# Shaping a nanobody interface with penicillin-binding protein 2B

The target, penicillin-binding protein 2B from Lactobacillus helveticus (possibly a single domain of it): MTVAQASAKAKKIGLNLVKIGEKDKITAQGIKSGEKLESGDKIFVYTSGKINCPDMKGWSFNDLHQFSDVSGVKLSIKGTETVASQSVAKGTELKSGEKIKVNLKE

The starting nanobody: QVQLQESGGGLVQAGGSLRLSCAGSGRGSDFYVMAWFRQAPGKEREFVSSIYKGSDQTVYRDSVKGRFTIARDNAANAVYLQMNSLKPEDTAVYYCAADGRNRNARYWGQGTQVTVSS

The predicted pose of the binder on its target:
């Protein structure tokens, strides 16, 4: 399944697809098959290739976990609510084993 | 409505171990993330560990990594925190938290006291 195909399906049921990787074919997703989904939920998908650091502002713990799971990027979390800042600027190419510090709102 | 109840806290000597439990109940208790936070007197509540329902992927505060282990039991709708090699600086009230389906719907337990004596 390509990102375009998945995005169209997600939009029909009110889901927000987030692409991780530079290719078109999806090789991993952050939510298991069979999990109940609700409108407004983010679904992270991985397409292989280089991973550029996304804009994480406003991400929840759910979003952070999905991202880390599909990408293999490790996180250090401080705070309790949603992401306010991140140690790696958006658009920066992420290296294997790189750790991103995220500061969440209190 | 969702309820979270912690248990397993207590007084322990430095180097010792405790196992905290948190059971979730009520309508809507099918959470994506369950987590532990802690708060020492006069300090802000801080993240300790979290576990993702989808893959059992875990995240730890750096200062507890290797000493604490989070695990979940979906059948019991529960999360556990195994705390080994405890230090006096781990003394705090430990709170269970769970994120509901909408990203800002967070639920908290009442807390359980952990006291580590030197």
């Amino acid at each position: 399944m390509t990102v375009a195909q998945a995005s169209a399906k997600a939009k029909k049921i009110g889901l927000n697809l987030v692409k991780i990787g530079e290719k078109d074919k999806i090789t991993a997703q952050g939510i298991k098959s069979g999990e109940k989904l609700e409108s407004g939920d983010k679904i992270f998908v991985y397409t292989s290739g280089k991973i550029n650091c996304p804009d994480m502002k406003g991400w929840s713990f759910n979003d952070l976990h999905q991202f880390s799971d599909v990408s293999g990027v490790k996180l250090s979390i401080k705070g309790t609510e949603t992401v306010a800042s991140q140690s790696v600027a958006k658009g920066t190419e992420l290296k294997s084993g790189e750790k991103i510090k995220v500061n969440l709102k209190e | 409505q969702v309820q979270l109840q912690e248990s397993g806290g207590g007084l322990v000597q430095a180097g010792g171990s405790l196992r905290l439990s948190c059971a979730g109940s009520g309508r809507g208790s099918d959470f994506y993330v369950m987590a532990w936070f802690r708060q020492a007197p006069g300090k802000e509540r801080e993240f300790v560990s979290s576990i993702y329902k989808g893959s059992d992927q875990t995240v730890y505060r750096d200062s507890v990594k290797g000493r604490f282990t989070i695990a979940r039991d979906n059948a019991a709708n529960a999360v556990y925190l195994q705390m080994n090699s405890l230090k006096p600086e781990d003394t705090a009230v430990y709170y269970c938290a769970a994120d509901g389906r909408n990203r800002n719907a967070r639920y908290w337990g009442q807390g359980t006291q952990v006291t580590v004596s030197s």

The site centers on the target's helical residues Phe61, Asn62, His65, Gln66, Ser68 and Asp69. Around them lie a charged loop, Gly30 to Asp41, and a stretch of strand and loop, Ile77 to Glu81. Numbering is sequential along each chain and follows no antibody scheme.

Every structure and binding verdict here comes from computation, not experiment. Each design applies one or more swaps to the running best, initially the starting nanobody, and is compared with it.

## CDR1 and CDR2 beside the helix and charged loop

Design 1, Gly54Tyr+Gln57Tyr in CDR2, scores below the running best. Originally, the Gly54 backbone hydrogen-bonds to target Lys32, and Gln57 to target His65 and Ser68. The variant has no reliable pose. The rings may crowd this polar patch, but neither swap can be blamed alone.

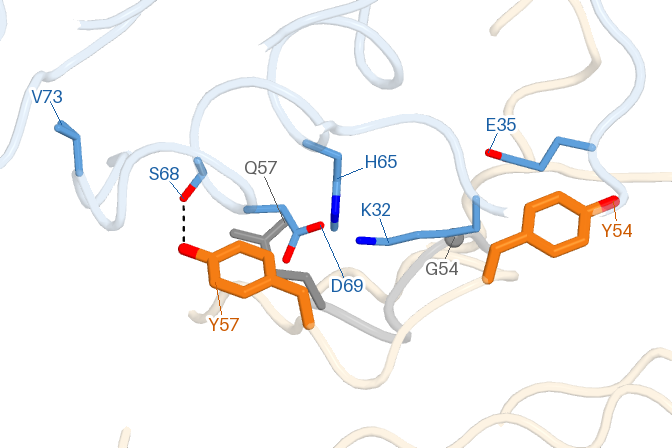
Gly54Tyr+Gln57Tyr, with old side chains in gray, new ones in orange, and target residues including Lys32, His65 and Ser68 in blue. The close-ups each come from a single predicted structure, whose polar contacts are dashed; a bond that most other predictions lack is treated as absent in the text.

Design 2 makes the CDR1 swap Tyr32Lys and is inferior by the score. Tyr32 only grazes target Lys36 and Asn62, and the lysine variant cannot be placed with confidence. Such light contacts do not explain the decline.

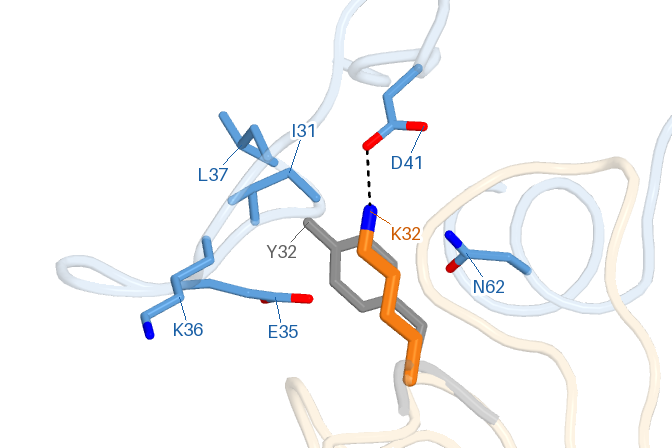
Tyr32Lys near target Glu35, Lys36 and Asn62.

With Tyr52Asn+Ser55Arg in CDR2, design 3, the modelled interface deteriorates. Tyr52 lies against target His65 and Gln66 and hydrogen-bonds to the Gly30 backbone, while Ser55 bonds to target Asp69. No dependable pose emerges afterward. Arginine might seem a natural partner for aspartate, but any benefit could be hidden by the loss of tyrosine's reach and broad surface.

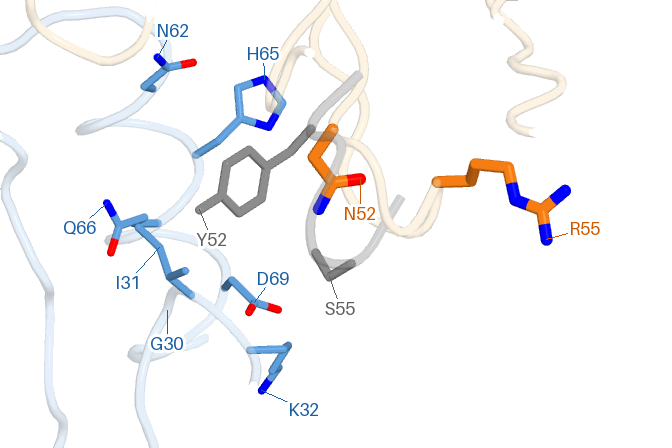
Tyr52Asn+Ser55Arg with target Gly30, His65, Gln66 and Asp69.

## Around target Phe61, His65 and Thr80

Design 4, Asp99Tyr in CDR3, scores above the running best. Aspartate scarcely reaches target Phe61 and Asn62, whereas tyrosine rests against Phe61 and hydrogen-bonds to the target's Thr80 backbone. A ring with a polar tip probably suits this aromatic spot better than a short, charged side chain. Binder Arg106 trades its own Thr80 bond for a salt bridge with target Glu81, and binder Trp108 gains contact with Thr80. The swap is carried forward.

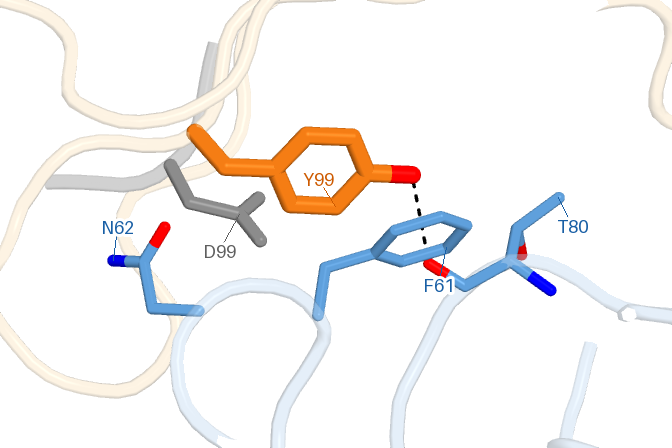
Asp99Tyr with target Phe61, Asn62 and Thr80.

Design 5 combines Gln57Ile+Arg101Ser, in CDR2 and CDR3, and is inferior by the score. Isoleucine touches target Asp69 but cannot replace glutamine's hydrogen bonds to His65 and Ser68. Arg101 reaches the target's charged loop, pairing with Glu35, bonding to the Lys36 backbone and lying against Leu37 and Asp41. Serine instead bonds to target Glu38 and, through its backbone, Asn62. Binder Tyr52 and Ser55 also lose hydrogen bonds, so the cost may be spread across the polar network.

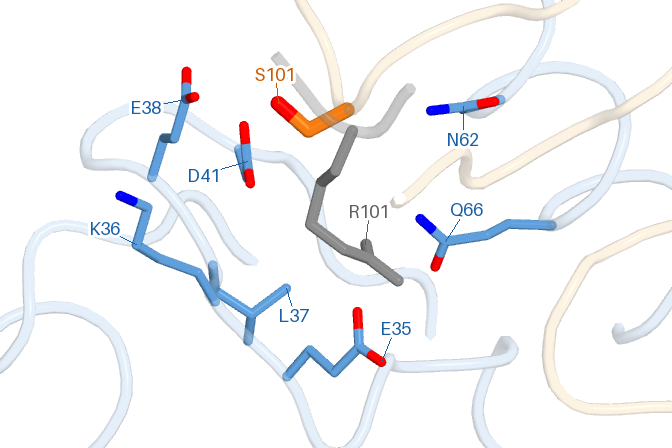
Arg101Ser with target Glu35, Lys36, Glu38, Asp41 and Asn62.

Ser50Gly in CDR2, design 6, scores far below the running best. Serine hydrogen-bonds to target His65, and the glycine variant yields no trustworthy pose. Losing the hydroxyl, loosening the backbone, or both could account for so large an effect.

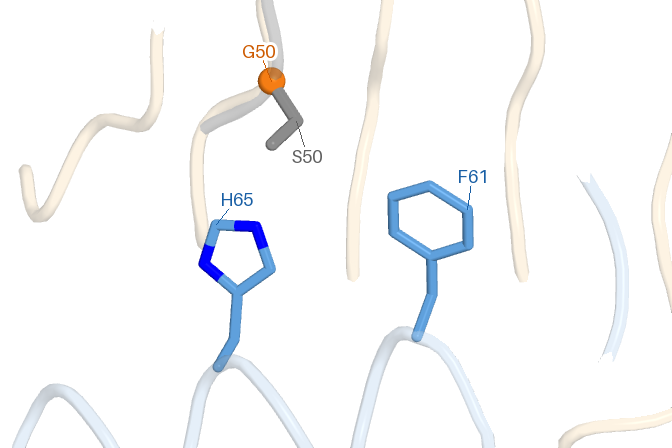
Ser50Gly, laid onto the earlier design's pose, beside target Phe61 and His65.

In design 7, Asn104Arg+Arg106Pro in CDR3, the modelled interface improves. Asn104 has no consistent partner, while Arg104 meets target Thr82. Pro106 gives up arginine's salt bridge with target Glu81 and only brushes Thr80. Elsewhere, binder Tyr52 gains a hydrogen bond to target Glu35, and binder Gln57 and Tyr99 settle against target Asp69 and Thr80, respectively. A better-seated loop may outweigh the lost charge pair. Both swaps enter the running best, their separate effects unknown.

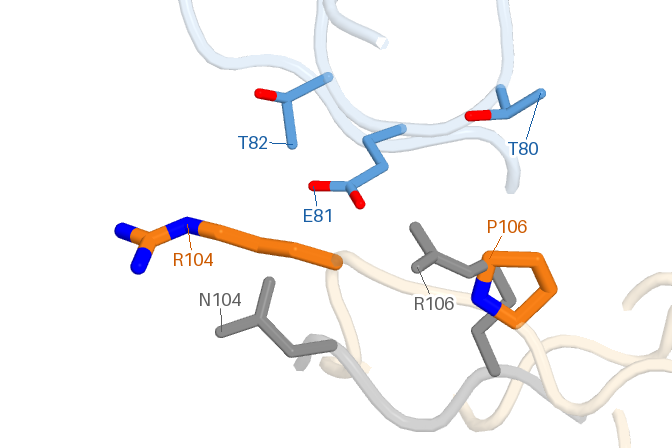
Asn104Arg+Arg106Pro with target Thr80, Glu81 and Thr82.

## CDR2 and CDR3 along the helix

Design 8, Tyr52Gln+Pro106Leu, is far inferior by the score. It removes the tyrosine that links target Gly30, Glu35, His65 and Gln66, along with the proline near Thr80, and its placement is uncertain. As in design 3, an amide may be a poor substitute for the ring, although added CDR3 flexibility could also contribute.

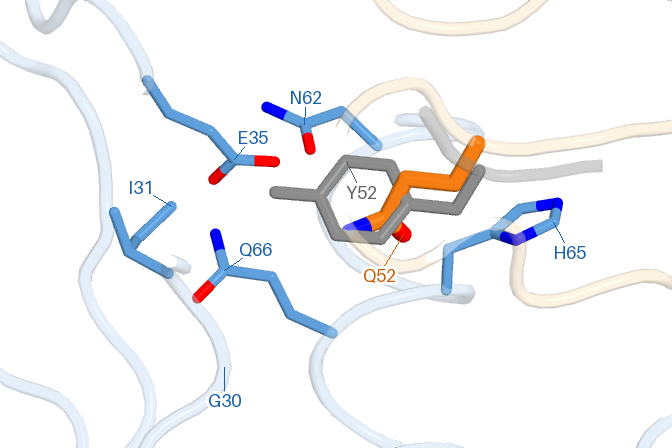
Tyr52Gln with target Gly30, Glu35, His65 and Gln66.

Design 9 carries Ile51Asn in CDR2 and scores below the running best. Either residue makes only marginal contact with target His65. Yet binder Tyr52 loses its bond to target Glu35, and binder Gln57 its bonds to His65, while binder Glu44 approaches the like-charged target Glu106. The hydrophobic isoleucine probably acts indirectly, holding CDR2 in shape.

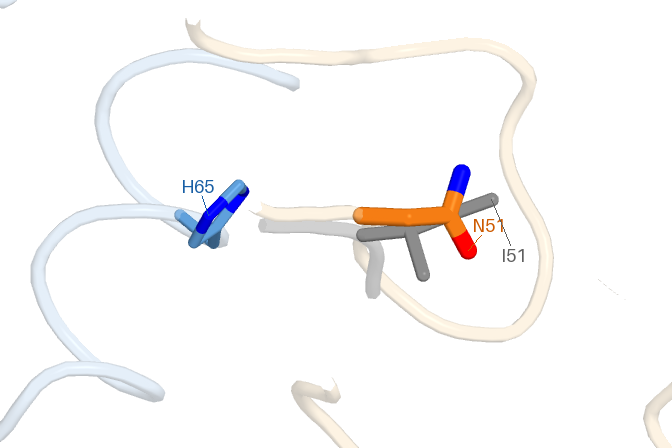
Ile51Asn beside target His65.

Gln57Asp+Gly100Asp, design 10, leaves the score about level and is not kept. Asp57 retains hydrogen bonding to target His65, loses it to Ser68, and puts a negative charge beside target Asp69. In CDR3, Asp100 preserves glycine's backbone bond to target Asn62. Binder Ser50 gains packing against target Phe61, so small gains and costs may cancel.

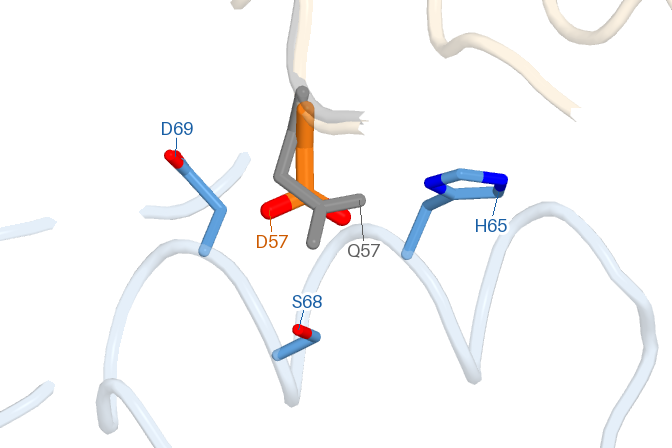
Gln57Asp with target His65, Ser68 and Asp69.

Design 11, Gly100Gln, scores about the same as the running best, which stands. The backbone hydrogen bond to target Asn62 fades to a light touch, suggesting that this bond is dispensable.

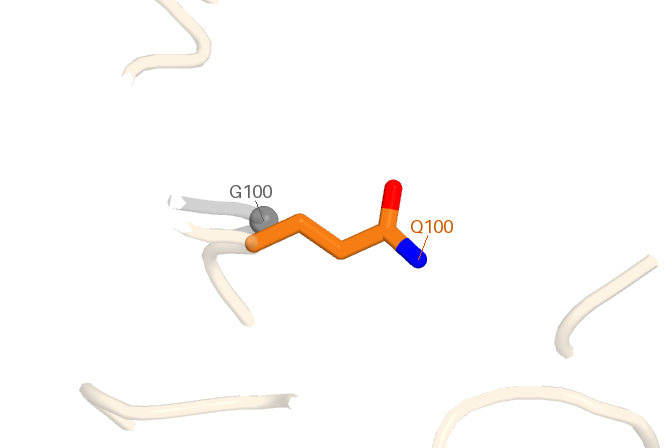
Gly100Gln, with no target residue near enough to draw.

With Ser55Ala in CDR2, design 12, the score is essentially unchanged, and the swap is set aside. Alanine lacks the hydroxyl that bonds to target Asp69 and merely skims that residue and Lys32. A hydrogen bond may add little when water can satisfy the same groups.

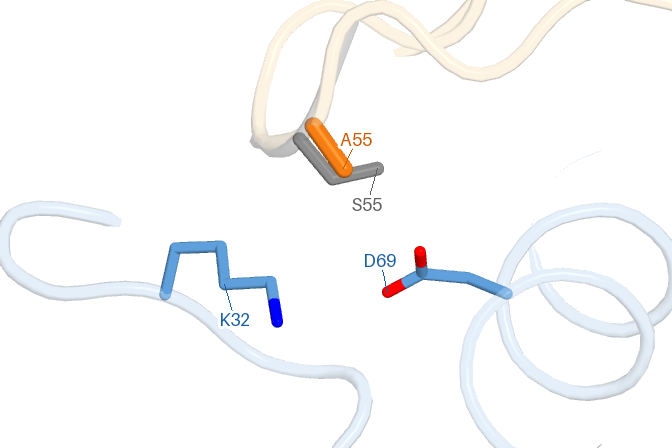
Ser55Ala near target Lys32 and Asp69.

## The charged loop and the Thr80 flank

In design 13, Arg101Tyr+Arg104Leu in CDR3, the modelled interface deteriorates. Arg101 forms salt bridges with target Glu35 and Asp41, whereas tyrosine only grazes Lys36. Leu104 maintains the contact with target Thr82. Lost charge pairing at binder position 101 is therefore the likelier cause, though the swaps are not separated.

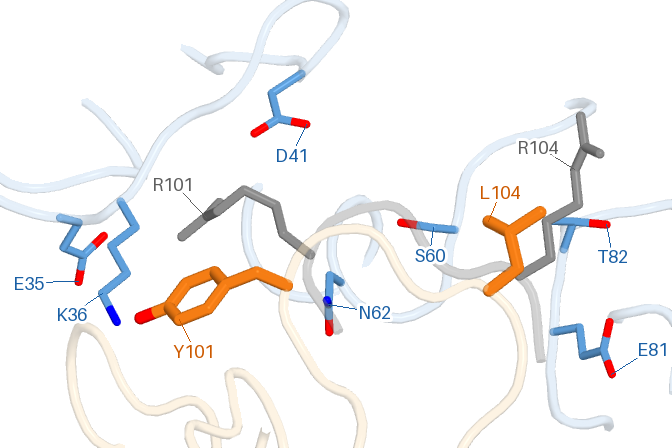
Arg101Tyr+Arg104Leu with target Glu35, Lys36, Asp41 and Thr82.

Design 14, Gly54Pro+Tyr99Arg, scores far below the running best. Gly54 sits lightly by target Lys32 and Glu35, while Tyr99 covers target Phe61 and Thr80 and bonds to the latter's backbone. The variant has no reliable pose. Arginine may fit the aromatic site poorly, but this pair alone cannot assign the loss.

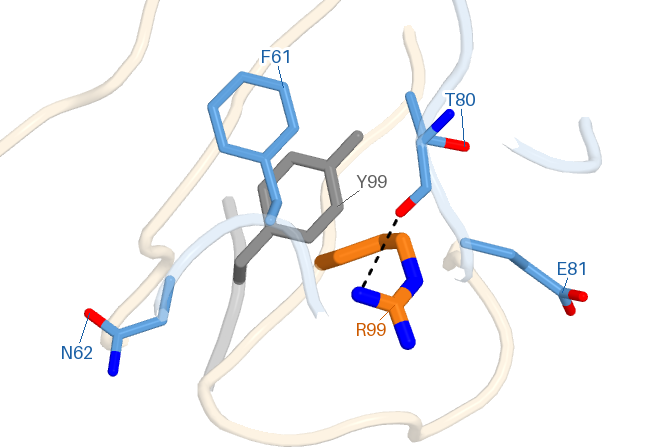
Tyr99Arg with target Phe61, Asn62, Thr80 and Glu81.

Design 15, Gly54Pro+Gln57Asn, is superior by the score. Proline turns glycine's faint contacts into packing against target Lys32 and Glu35. The shorter Asn57 gives up target Ser68 but still bonds to His65 and lies against Asp69, without aspartate's repulsion. Binder Asn102 also gains a bond to target Glu38. Both swaps are carried forward. Because proline is accommodated here, Tyr99Arg becomes the likelier source of the drop in design 14.

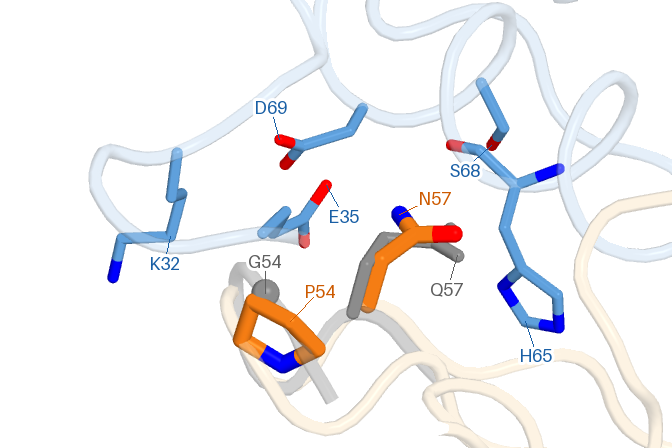
Gly54Pro+Gln57Asn with target Lys32, Glu35, His65 and Asp69.

With Tyr99Phe+Pro106Asn in CDR3, design 16, the modelled interface deteriorates sharply. Phenylalanine still meets target Phe61 and adds a backbone bond to Asn62, but loses tyrosine's packing and hydrogen bond at Thr80. Asn106, like proline, hardly reaches target Thr80. The missing hydroxyl is a plausible cause, as is the loss of proline's backbone constraint.

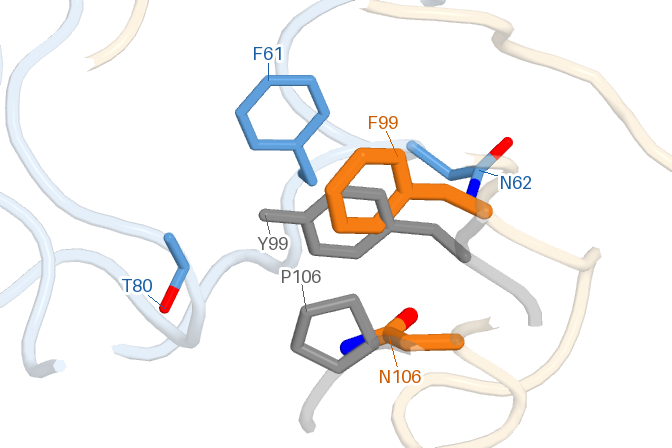
Tyr99Phe+Pro106Asn with target Phe61, Asn62 and Thr80.

## The whole interface

The overall best is design 15, carrying Gly54Pro+Gln57Asn+Asp99Tyr+Asn104Arg+Arg106Pro. It scores far above the start, and its interface is predicted with confidence.

Its sequence: QVQLQESGGGLVQAGGSLRLSCAGSGRGSDFYVMAWFRQAPGKEREFVSSIYKPSDNTVYRDSVKGRFTIARDNAANAVYLQMNSLKPEDTAVYYCAAYGRNRRAPYWGQGTQVTVSS

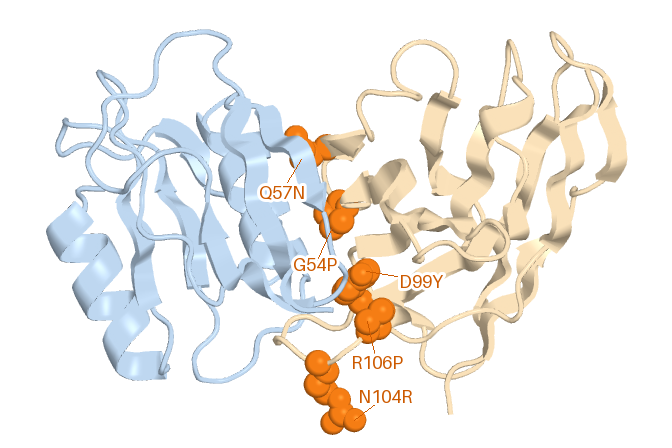
The final complex, with the target pale blue, the binder pale orange, and side chains that differ from the start as orange spheres.

The predictions favor a hydrophobic center, with binder Val33, Phe47 and Val59 covering the target's Phe61, His65 and Ile77. Beside it they favor tyrosines that both pack and hydrogen-bond: binder Tyr99 at target Phe61 and Thr80, and binder Tyr52 between target His65 and the charged loop. Asp99Tyr is the only gain isolated by a single swap.

Polar partners for target His65 also appear to matter: serine at binder position 50 and a compact hydrogen-bonding residue such as asparagine at 57. Paired swaps further support Arg101 facing target Glu35 and Asp41, and prolines at binder positions 54 and 106. Binder positions 55 and 100 tolerate some change.

The predictions argue against removing these tyrosines, the Ser50 side chain or the Arg101 charge, and against bulky hydrophobic residues at binder position 57. They also favor keeping binder Ile51 and Tyr32, whose replacement lowers the score even when their contact with the target looks slight.